Interviewer: The target is a cupin from an unclassified Mesorhizobium: MPPGAKVAVLAQSGNWSVARVKFPPHYVVPPHSHPNAEAVWLISGQVGFGFGDKLDKTGPWLKPGAFFVLQPGGMHYVWTGDDGGVIDVQVSAPGGITFANPADAPSCADSDDGAGRS

The starting design is a 91-residue minibinder: GKNLNPLLSVEIKEKGKDLVIIFKFNNFSINLVISKKDAKDMKIEKKFDKKTKKPSYFKIPLSDKLDELPKMEIIDGGKTFKLPDPKKEID

Here is the predicted structure of the unmutated complex.
Amino acid sequence: MPPGAKVAVLAQSGNWSVARVKFPPHYVVPPHSHPNAEAVWLISGQVGFGFGDKLDKTGPWLKPGAFFVLQPGGMHYVWTGDDGGVIDVQVSAPGGITFANPADAPSCADSDDGAGRS
Amino acid sequence: GKNLNPLLSVEIKEKGKDLVIIFKFNNFSINLVISKKDAKDMKIEKKFDKKTKKPSYFKIPLSDKLDELPKMEIIDGGKTFKLPDPKKEID
Repeated sequence: MPPGAKVAVLAQSGNWSVARVKFPPHYVVPPHSHPNAEAVWLISGQVGFGFGDKLDKTGPWLKPGAFFVLQPGGMHYVWTGDDGGVIDVQVSAPGGITFANPADAPSCADSDDGAGRS
Repeated sequence: GKNLNPLLSVEIKEKGKDLVIIFKFNNFSINLVISKKDAKDMKIEKKFDKKTKKPSYFKIPLSDKLDELPKMEIIDGGKTFKLPDPKKEID
């Protein structure tokens, strides 16, 4: 996960966990996917959430109570506005991130998992 | 594979004035509780992945005019893990 995001684990059991992710303003998680299903929901702030392999920040902000479940391999991306935003994410082990554009990956060994980049 | 934990099913139950949307995974479920009033315009959107031939995501678009935010809990092995109320988190 790019620098600047803060993560707190809210619950965990077996191979799953739930984390709360706080994003700074104007944060971007480029299009990516995970090996397991992931659930994401809006807590607060200005969070955009899109599906597919092309980043498009012209979409609307998520509405209160927005909830998504992404199947393994589902391509998605996230961006935030002037206020940043907070989401919760449920993930299962093992983690992993595959970017649609490999150039968006940091050096491959140093990438955070996709917890905040649902 | 042993490392896969896909969304297996989605079930909707009525419980009094609420709907309970149950997202089932291999060993646990996520329950989303929302009032019937707030759910009137709700629909689940699906997009298929060409590789897996399964829905790549489920989306529940909700309104800005909710009376209260949906409540979330995870059920694992008969234990209920209630997630923190969004309005109670102050950081």

Where do they meet?

Designer: On a target sheet bearing Trp16, Trp41, Phe67 and Val69, with loops around Asn36 and Gln71. Binder residues 56 to 60 pair with the target's strand edge. All structures and binding outcomes here are computed, with nothing measured.

Interviewer: Taking that design as the reference, what does F28I+F81T+L83V do?

Designer: Binder Phe28 and Phe81 touch target Trp16, and Leu83 touches target Val18 and Trp41. Predicted affinity is essentially unchanged. The smaller residues keep Trp16 and Val18 but lose Gln90, Ser13 and Trp41, suggesting some tolerance here. The reference stays.

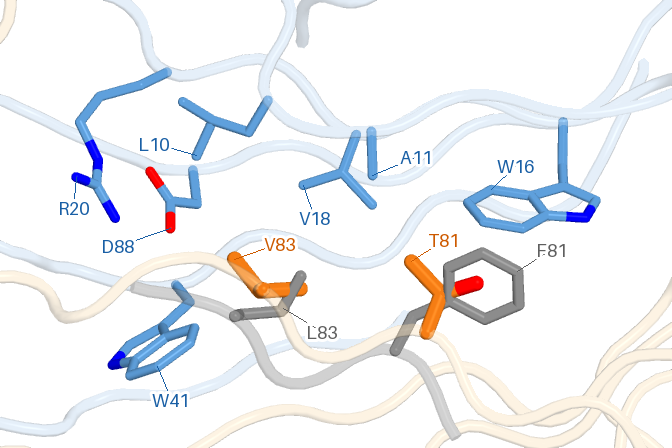
L83V and F81T near target Trp16, Val18 and Trp41, with old side chains gray, new ones orange and target residues blue. Dashes in these pictures mark polar contacts in a single prediction; only those that persist from model to model count as bonds in the text.

Interviewer: And K59F?

Designer: Binder Lys59, in the pairing strand, rests against target Phe68. Predicted affinity increases, making this the reference. Phe59 packs against target Phe67 and hydrogen-bonds to it through the backbone. An aromatic ring probably suits this hydrophobic edge better than a charge.

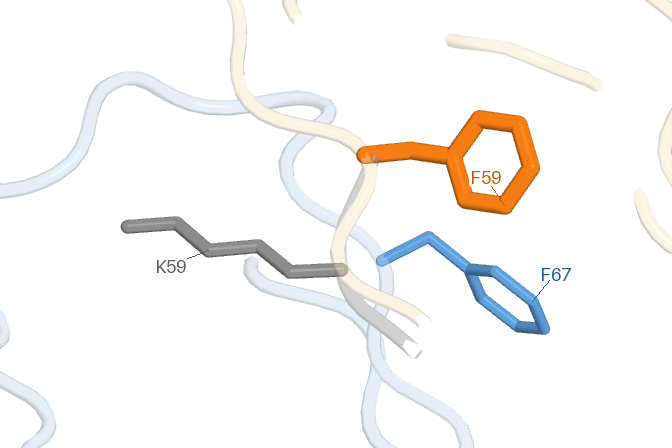
K59F beside target Phe67, with the old binder overlaid on the new pose.

Interviewer: What about N3G+K54E+S63T?

Designer: These binder loop residues touch target Pro72, Gln71 and, faintly, Lys63, respectively. Predicted affinity increases, and all three are kept. Glu54 takes over a backbone hydrogen bond to target Gln71 from its neighbour Pro55, while Gly3 and Thr63 make little contact. Nothing there clearly explains the gain.

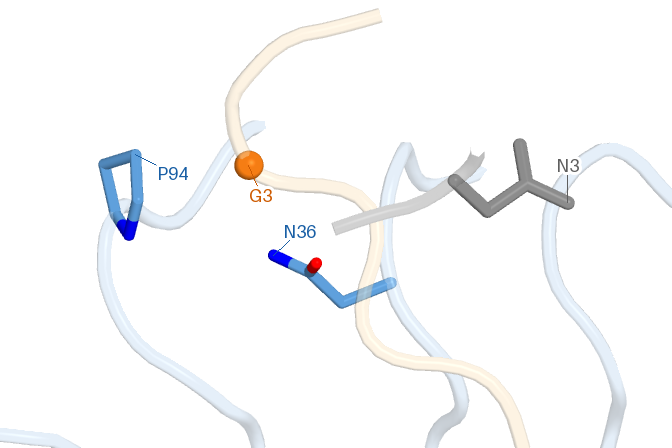
N3G near target Asn36 and Pro94, with the old binder overlaid on the new pose.

Interviewer: How does T52N+L66H+D76W compare?

Designer: Binder Thr52 meets target Gln71, Leu66 grazes target Pro64, and Asp76 hydrogen-bonds to target Ser13 and Trp16. Predicted affinity holds level, so the reference stands. Trp76 trades those bonds for packing, Asn52 bonds to target Pro72's backbone, and His66 loses contact. Gains and losses may cancel.

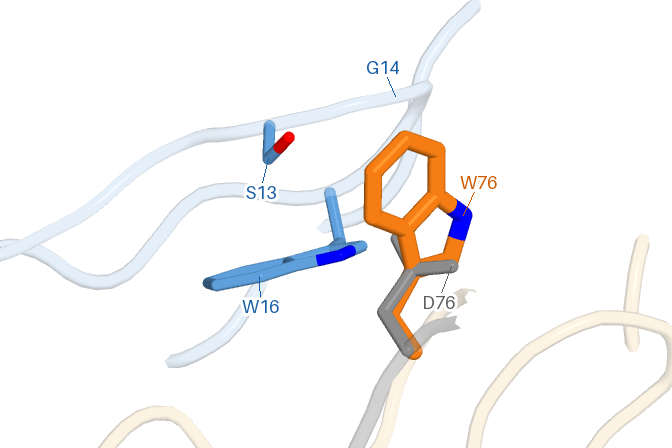
D76W beside target Ser13, Gly14 and Trp16.

Interviewer: And F28W+P86E+E89M?

Designer: Binder Phe28 lies against target Trp16 and Gln90, Pro86 brushes target Arg20, and Glu89 now has no stable partner. Predicted affinity increases, and this becomes the reference. Trp28 spans target Trp16 and Ser92, Met89 packs against Arg20, and binder Asn5 gains hydrogen bonds. The broader ring may help, though its contribution is not isolated.

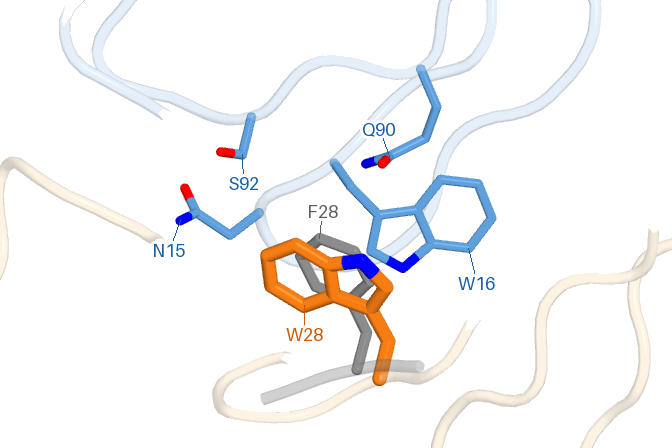
F28W among target Asn15, Trp16, Gln90 and Ser92.

Interviewer: What happens with K47I+Y57T+L83Y?

Designer: Binder Lys47 touches target Phe51, Tyr57 pairs with target Val69's backbone, and Leu83 covers target Val18 and Trp41. Predicted affinity decreases sharply, so the variant is dropped. Those contacts survive, and Tyr83 adds a hydrogen bond to target Asp88. However, binder Asn5 loses its hold on target Ser92, which might matter more.

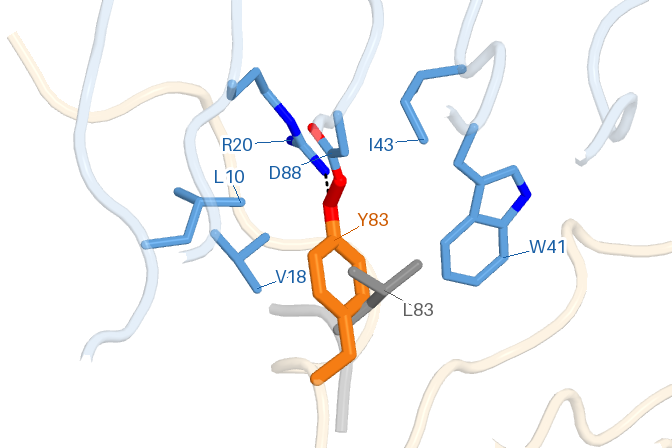
L83Y near target Leu10, Val18, Trp41 and Asp88.

Interviewer: And I30K+E54Q+D85S?

Designer: Binder Ile30 lightly touches target Ala39, Phe67 and Gln90; Glu54 bonds to target Gln71; Asp85 skims target Arg20. There is a large decrease in predicted affinity, and none is kept. Lys30 hydrogen-bonds to Gln90, but binder Asn5 loses several bonds. A charge in this largely hydrophobic patch is a plausible cause.

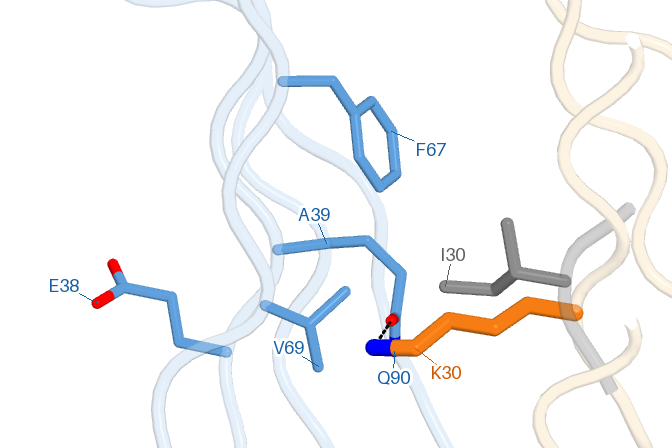
I30K near target Ala39, Phe67, Val69 and Gln90.

Interviewer: What of K2Q+D64A+L83I?

Designer: Binder Lys2 has no lasting contact, Asp64 meets target Lys63, and Leu83 covers target Val18 and Trp41. Predicted affinity hardly moves, leaving the reference in place. Gln2 stays free, Ala64 only grazes the target, and Ile83 preserves the packing, as expected of a similar side chain.

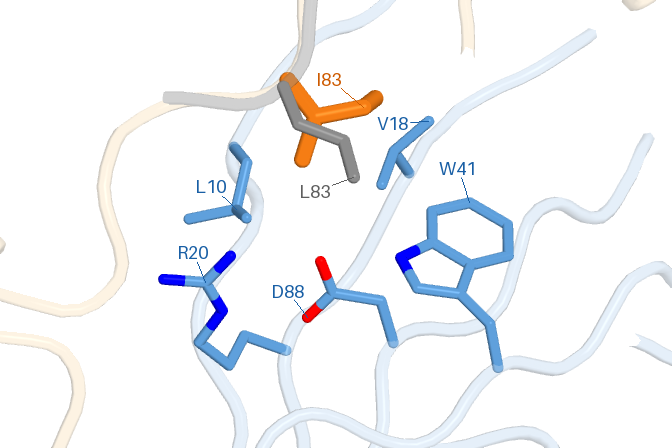
L83I beside target Val18 and Trp41.

Interviewer: How about N5Q+S56T+I90L?

Designer: Binder Asn5 hydrogen-bonds to target Asn36, Ala37, Ser92 and Ala93. Ser56 bonds to target Gln71, and Ile90 grazes target Arg20. Predicted affinity decreases greatly, and the variant is discarded. Thr56 and Leu90 find new packing, but Gln5 loses the side-chain bonds to Asn36 and Ser92, and Thr56 the bond to Gln71. Glutamine may be too long for that polar niche.

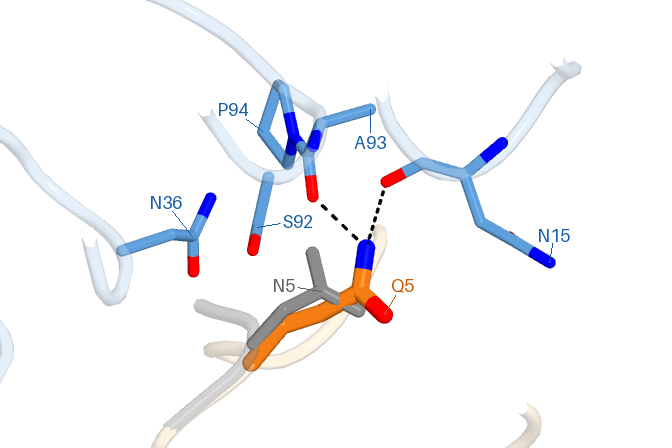
N5Q among target Asn15, Asn36, Ser92 and Ala93.

Interviewer: And I90M alone?

Designer: Binder Ile90, near the chain's end, scarcely reaches target Arg20. Predicted affinity stays about the same, as does the reference. Met90 finds no stable partner, so this position seems to contribute little.

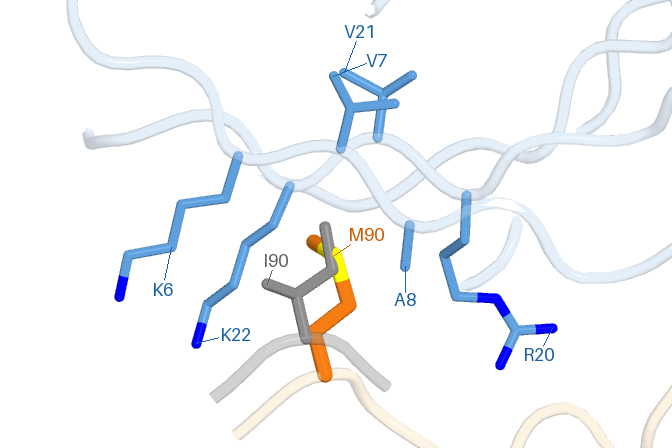
I90M near target Lys6, Val7, Arg20 and Lys22.

Interviewer: What does F25N+F59Y do?

Designer: Binder Phe25 packs against target Ala37 and Val69, and Phe59 against target Phe67. A steep decrease in predicted affinity rules this pair out. Tyr59 retains its contacts, whereas Asn25 makes none that last, and binder Asn5 loses bonds. Removing the hydrophobic cover at 25 is the likelier cause.

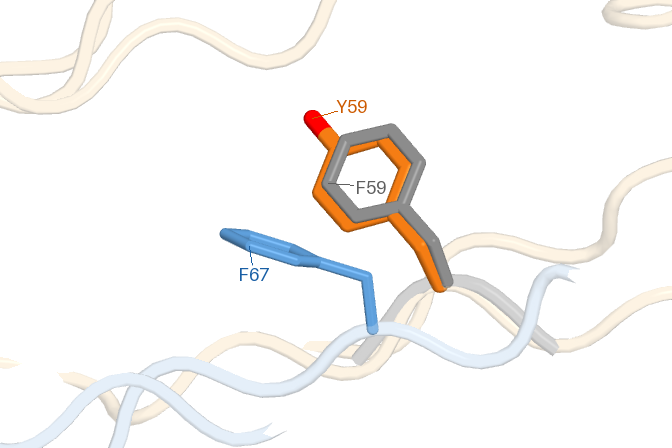
F59Y beside target Phe67.

Interviewer: And P6W+I60M?

Designer: Binder Pro6 sits against target Pro72, and Ile60 just reaches target Phe68. Predicted affinity decreases, so neither is retained. Both larger residues add packing, Trp6 with target Gln71 and Met60 with target Leu62, yet binder Asn5 loses bonds to target Asn36 and Ala93. Proline's rigidity may help position its neighbour.

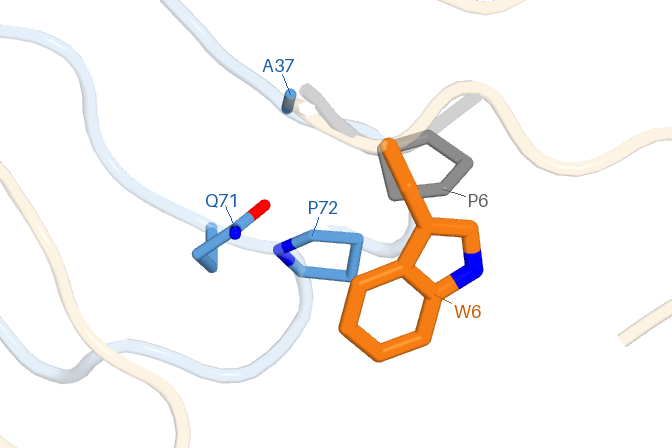
P6W near target Ala37, Gln71 and Pro72.

Interviewer: What about N5G+F58E+P84V?

Designer: Binder Asn5 holds its hydrogen-bond network, Phe58 contacts target Phe51, Phe68 and Leu70, and Pro84 meets target Leu10. Predicted affinity decreases substantially, and the reference stands. Gly5 loses the network, Glu58 puts a charge among aromatic rings, and Val84 loses contact. Any of these could contribute.

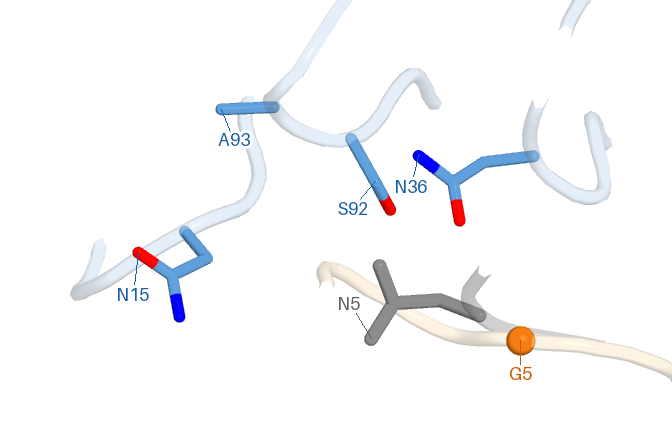
N5G near target Asn15, Asn36, Ser92 and Ala93.

Interviewer: And L7E?

Designer: Binder Leu7 packs against target Val69 and makes a backbone hydrogen bond to target Gln71. This single replacement brings a large decrease in predicted affinity and is rejected. Glu7 has no stable contact, and binder Asn5 loses target Asn36. Leucine probably anchors this loop through hydrophobic packing that a carboxylate cannot supply.

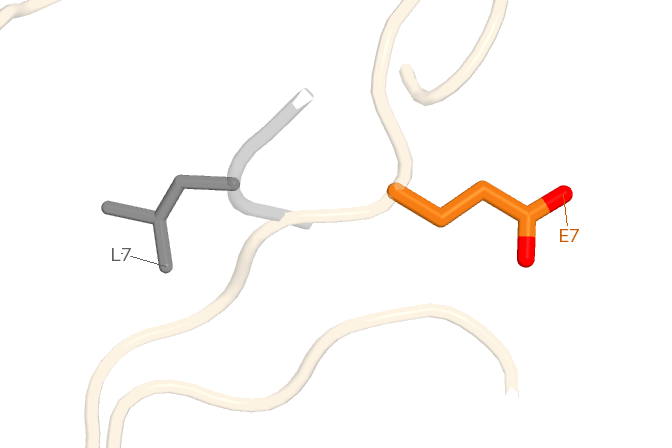
L7E, with the old binder overlaid on the new pose and no target residue close enough to draw.

Interviewer: How does F81H+M89A fare?

Designer: Binder Phe81 touches target Ser13 and Trp16, and Met89 touches target Arg20. With predicted affinity roughly unchanged, the reference remains. His81 keeps Trp16, while Ala89 loses contact, suggesting that the Arg20 packing is dispensable.

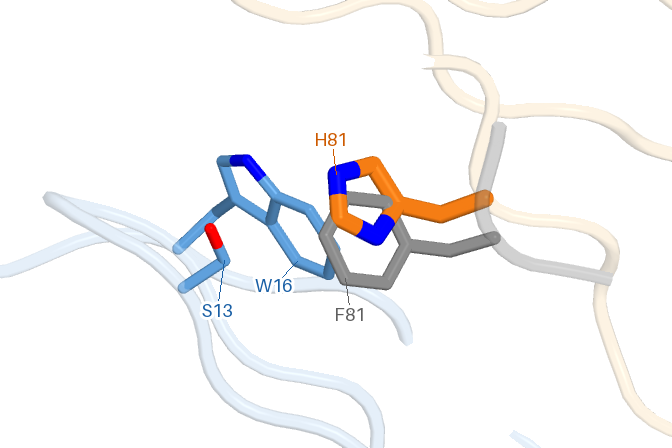
F81H beside target Ser13 and Trp16.

Interviewer: And F23W+I74P+L83Q?

Designer: Binder Phe23 covers target Phe67 and Val69, Ile74 meets target Trp16, and Leu83 lies on target Val18 and Trp41. Predicted affinity decreases heavily, so these are set aside. Trp23 keeps its partners, but Pro74 and Gln83 lose theirs. Proline may distort its strand, and polar glutamine may suit the hydrophobic patch poorly.

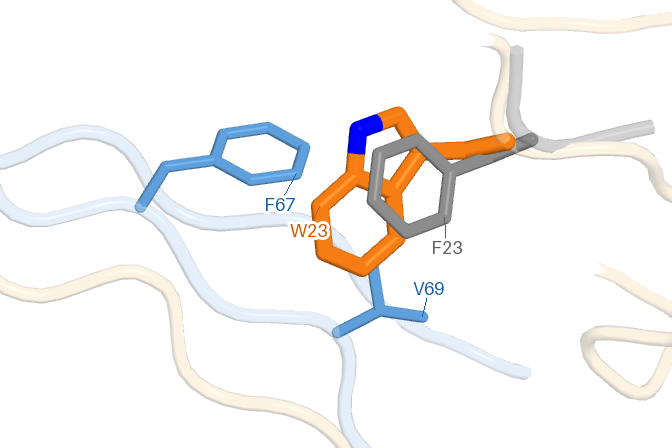
F23W beside target Phe67 and Val69.

Interviewer: What about E54D+L83Y?

Designer: Binder Glu54 makes a backbone hydrogen bond to target Gln71, while Leu83 still covers target Val18 and Trp41. Predicted affinity increases, and both are adopted. Asp54 only brushes Gln71, with binder Pro55 supplying the bond, and Tyr83 packs against target Trp41 and Ile43. Tyr83 sits differently than in K47I+Y57T+L83Y, so its effect probably depends on the accompanying replacements.

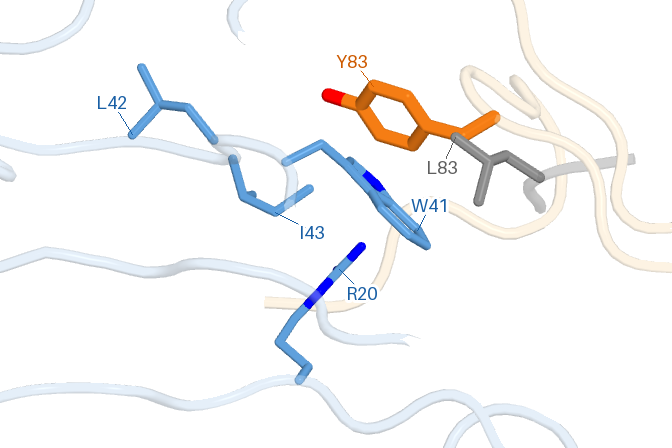
L83Y near target Arg20, Trp41 and Ile43, with the old binder overlaid on the new pose.

Interviewer: Which design is best overall?

Designer: That last variant, carrying N3G+F28W+K54D+K59F+S63T+L83Y+P86E+E89M. Its modelled interface is confident, and its predicted affinity is far above the starting design's: GKGLNPLLSVEIKEKGKDLVIIFKFNNWSINLVISKKDAKDMKIEKKFDKKTKDPSYFFIPLTDKLDELPKMEIIDGGKTFKYPDEKKMID

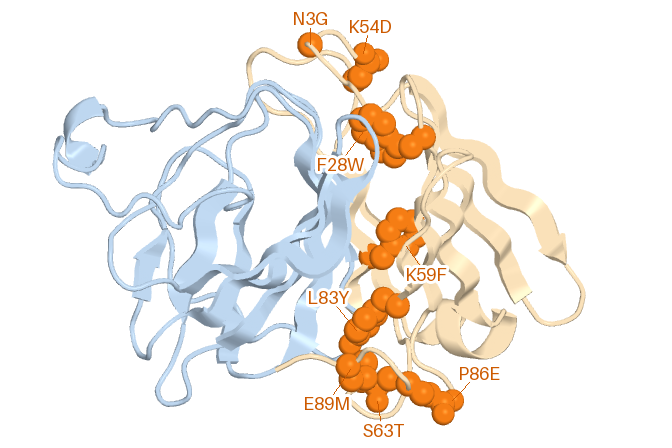
The final complex, with the target pale blue, the binder pale orange and side chains that differ from the start as orange spheres.

Interviewer: So what does this target want from a binder?

Designer: The predictions favor a hydrophobic face with a precise polar anchor. On the binder, that means Asn5 bonding to target Asn36 and Ser92, followed by Pro6 and Leu7. Nonpolar residues at 23, 25 and 30 cover the target's Phe67 and Val69 patch, while the pairing strand carries aromatics at 58 and 59. The best design also sets Trp28 and Ile74 against target Trp16, and Tyr83 against target Trp41. Binder positions 81, 89 and 90 appear more forgiving.

The clearest single lessons are phenylalanine over lysine at 59 and leucine over glutamate at 7. Combined replacements also caution against resizing Asn5, placing charges at 30 or 58, making 25 polar, or putting proline at 74. Extra contacts often bring no predicted gain when the Asn5 anchor loosens.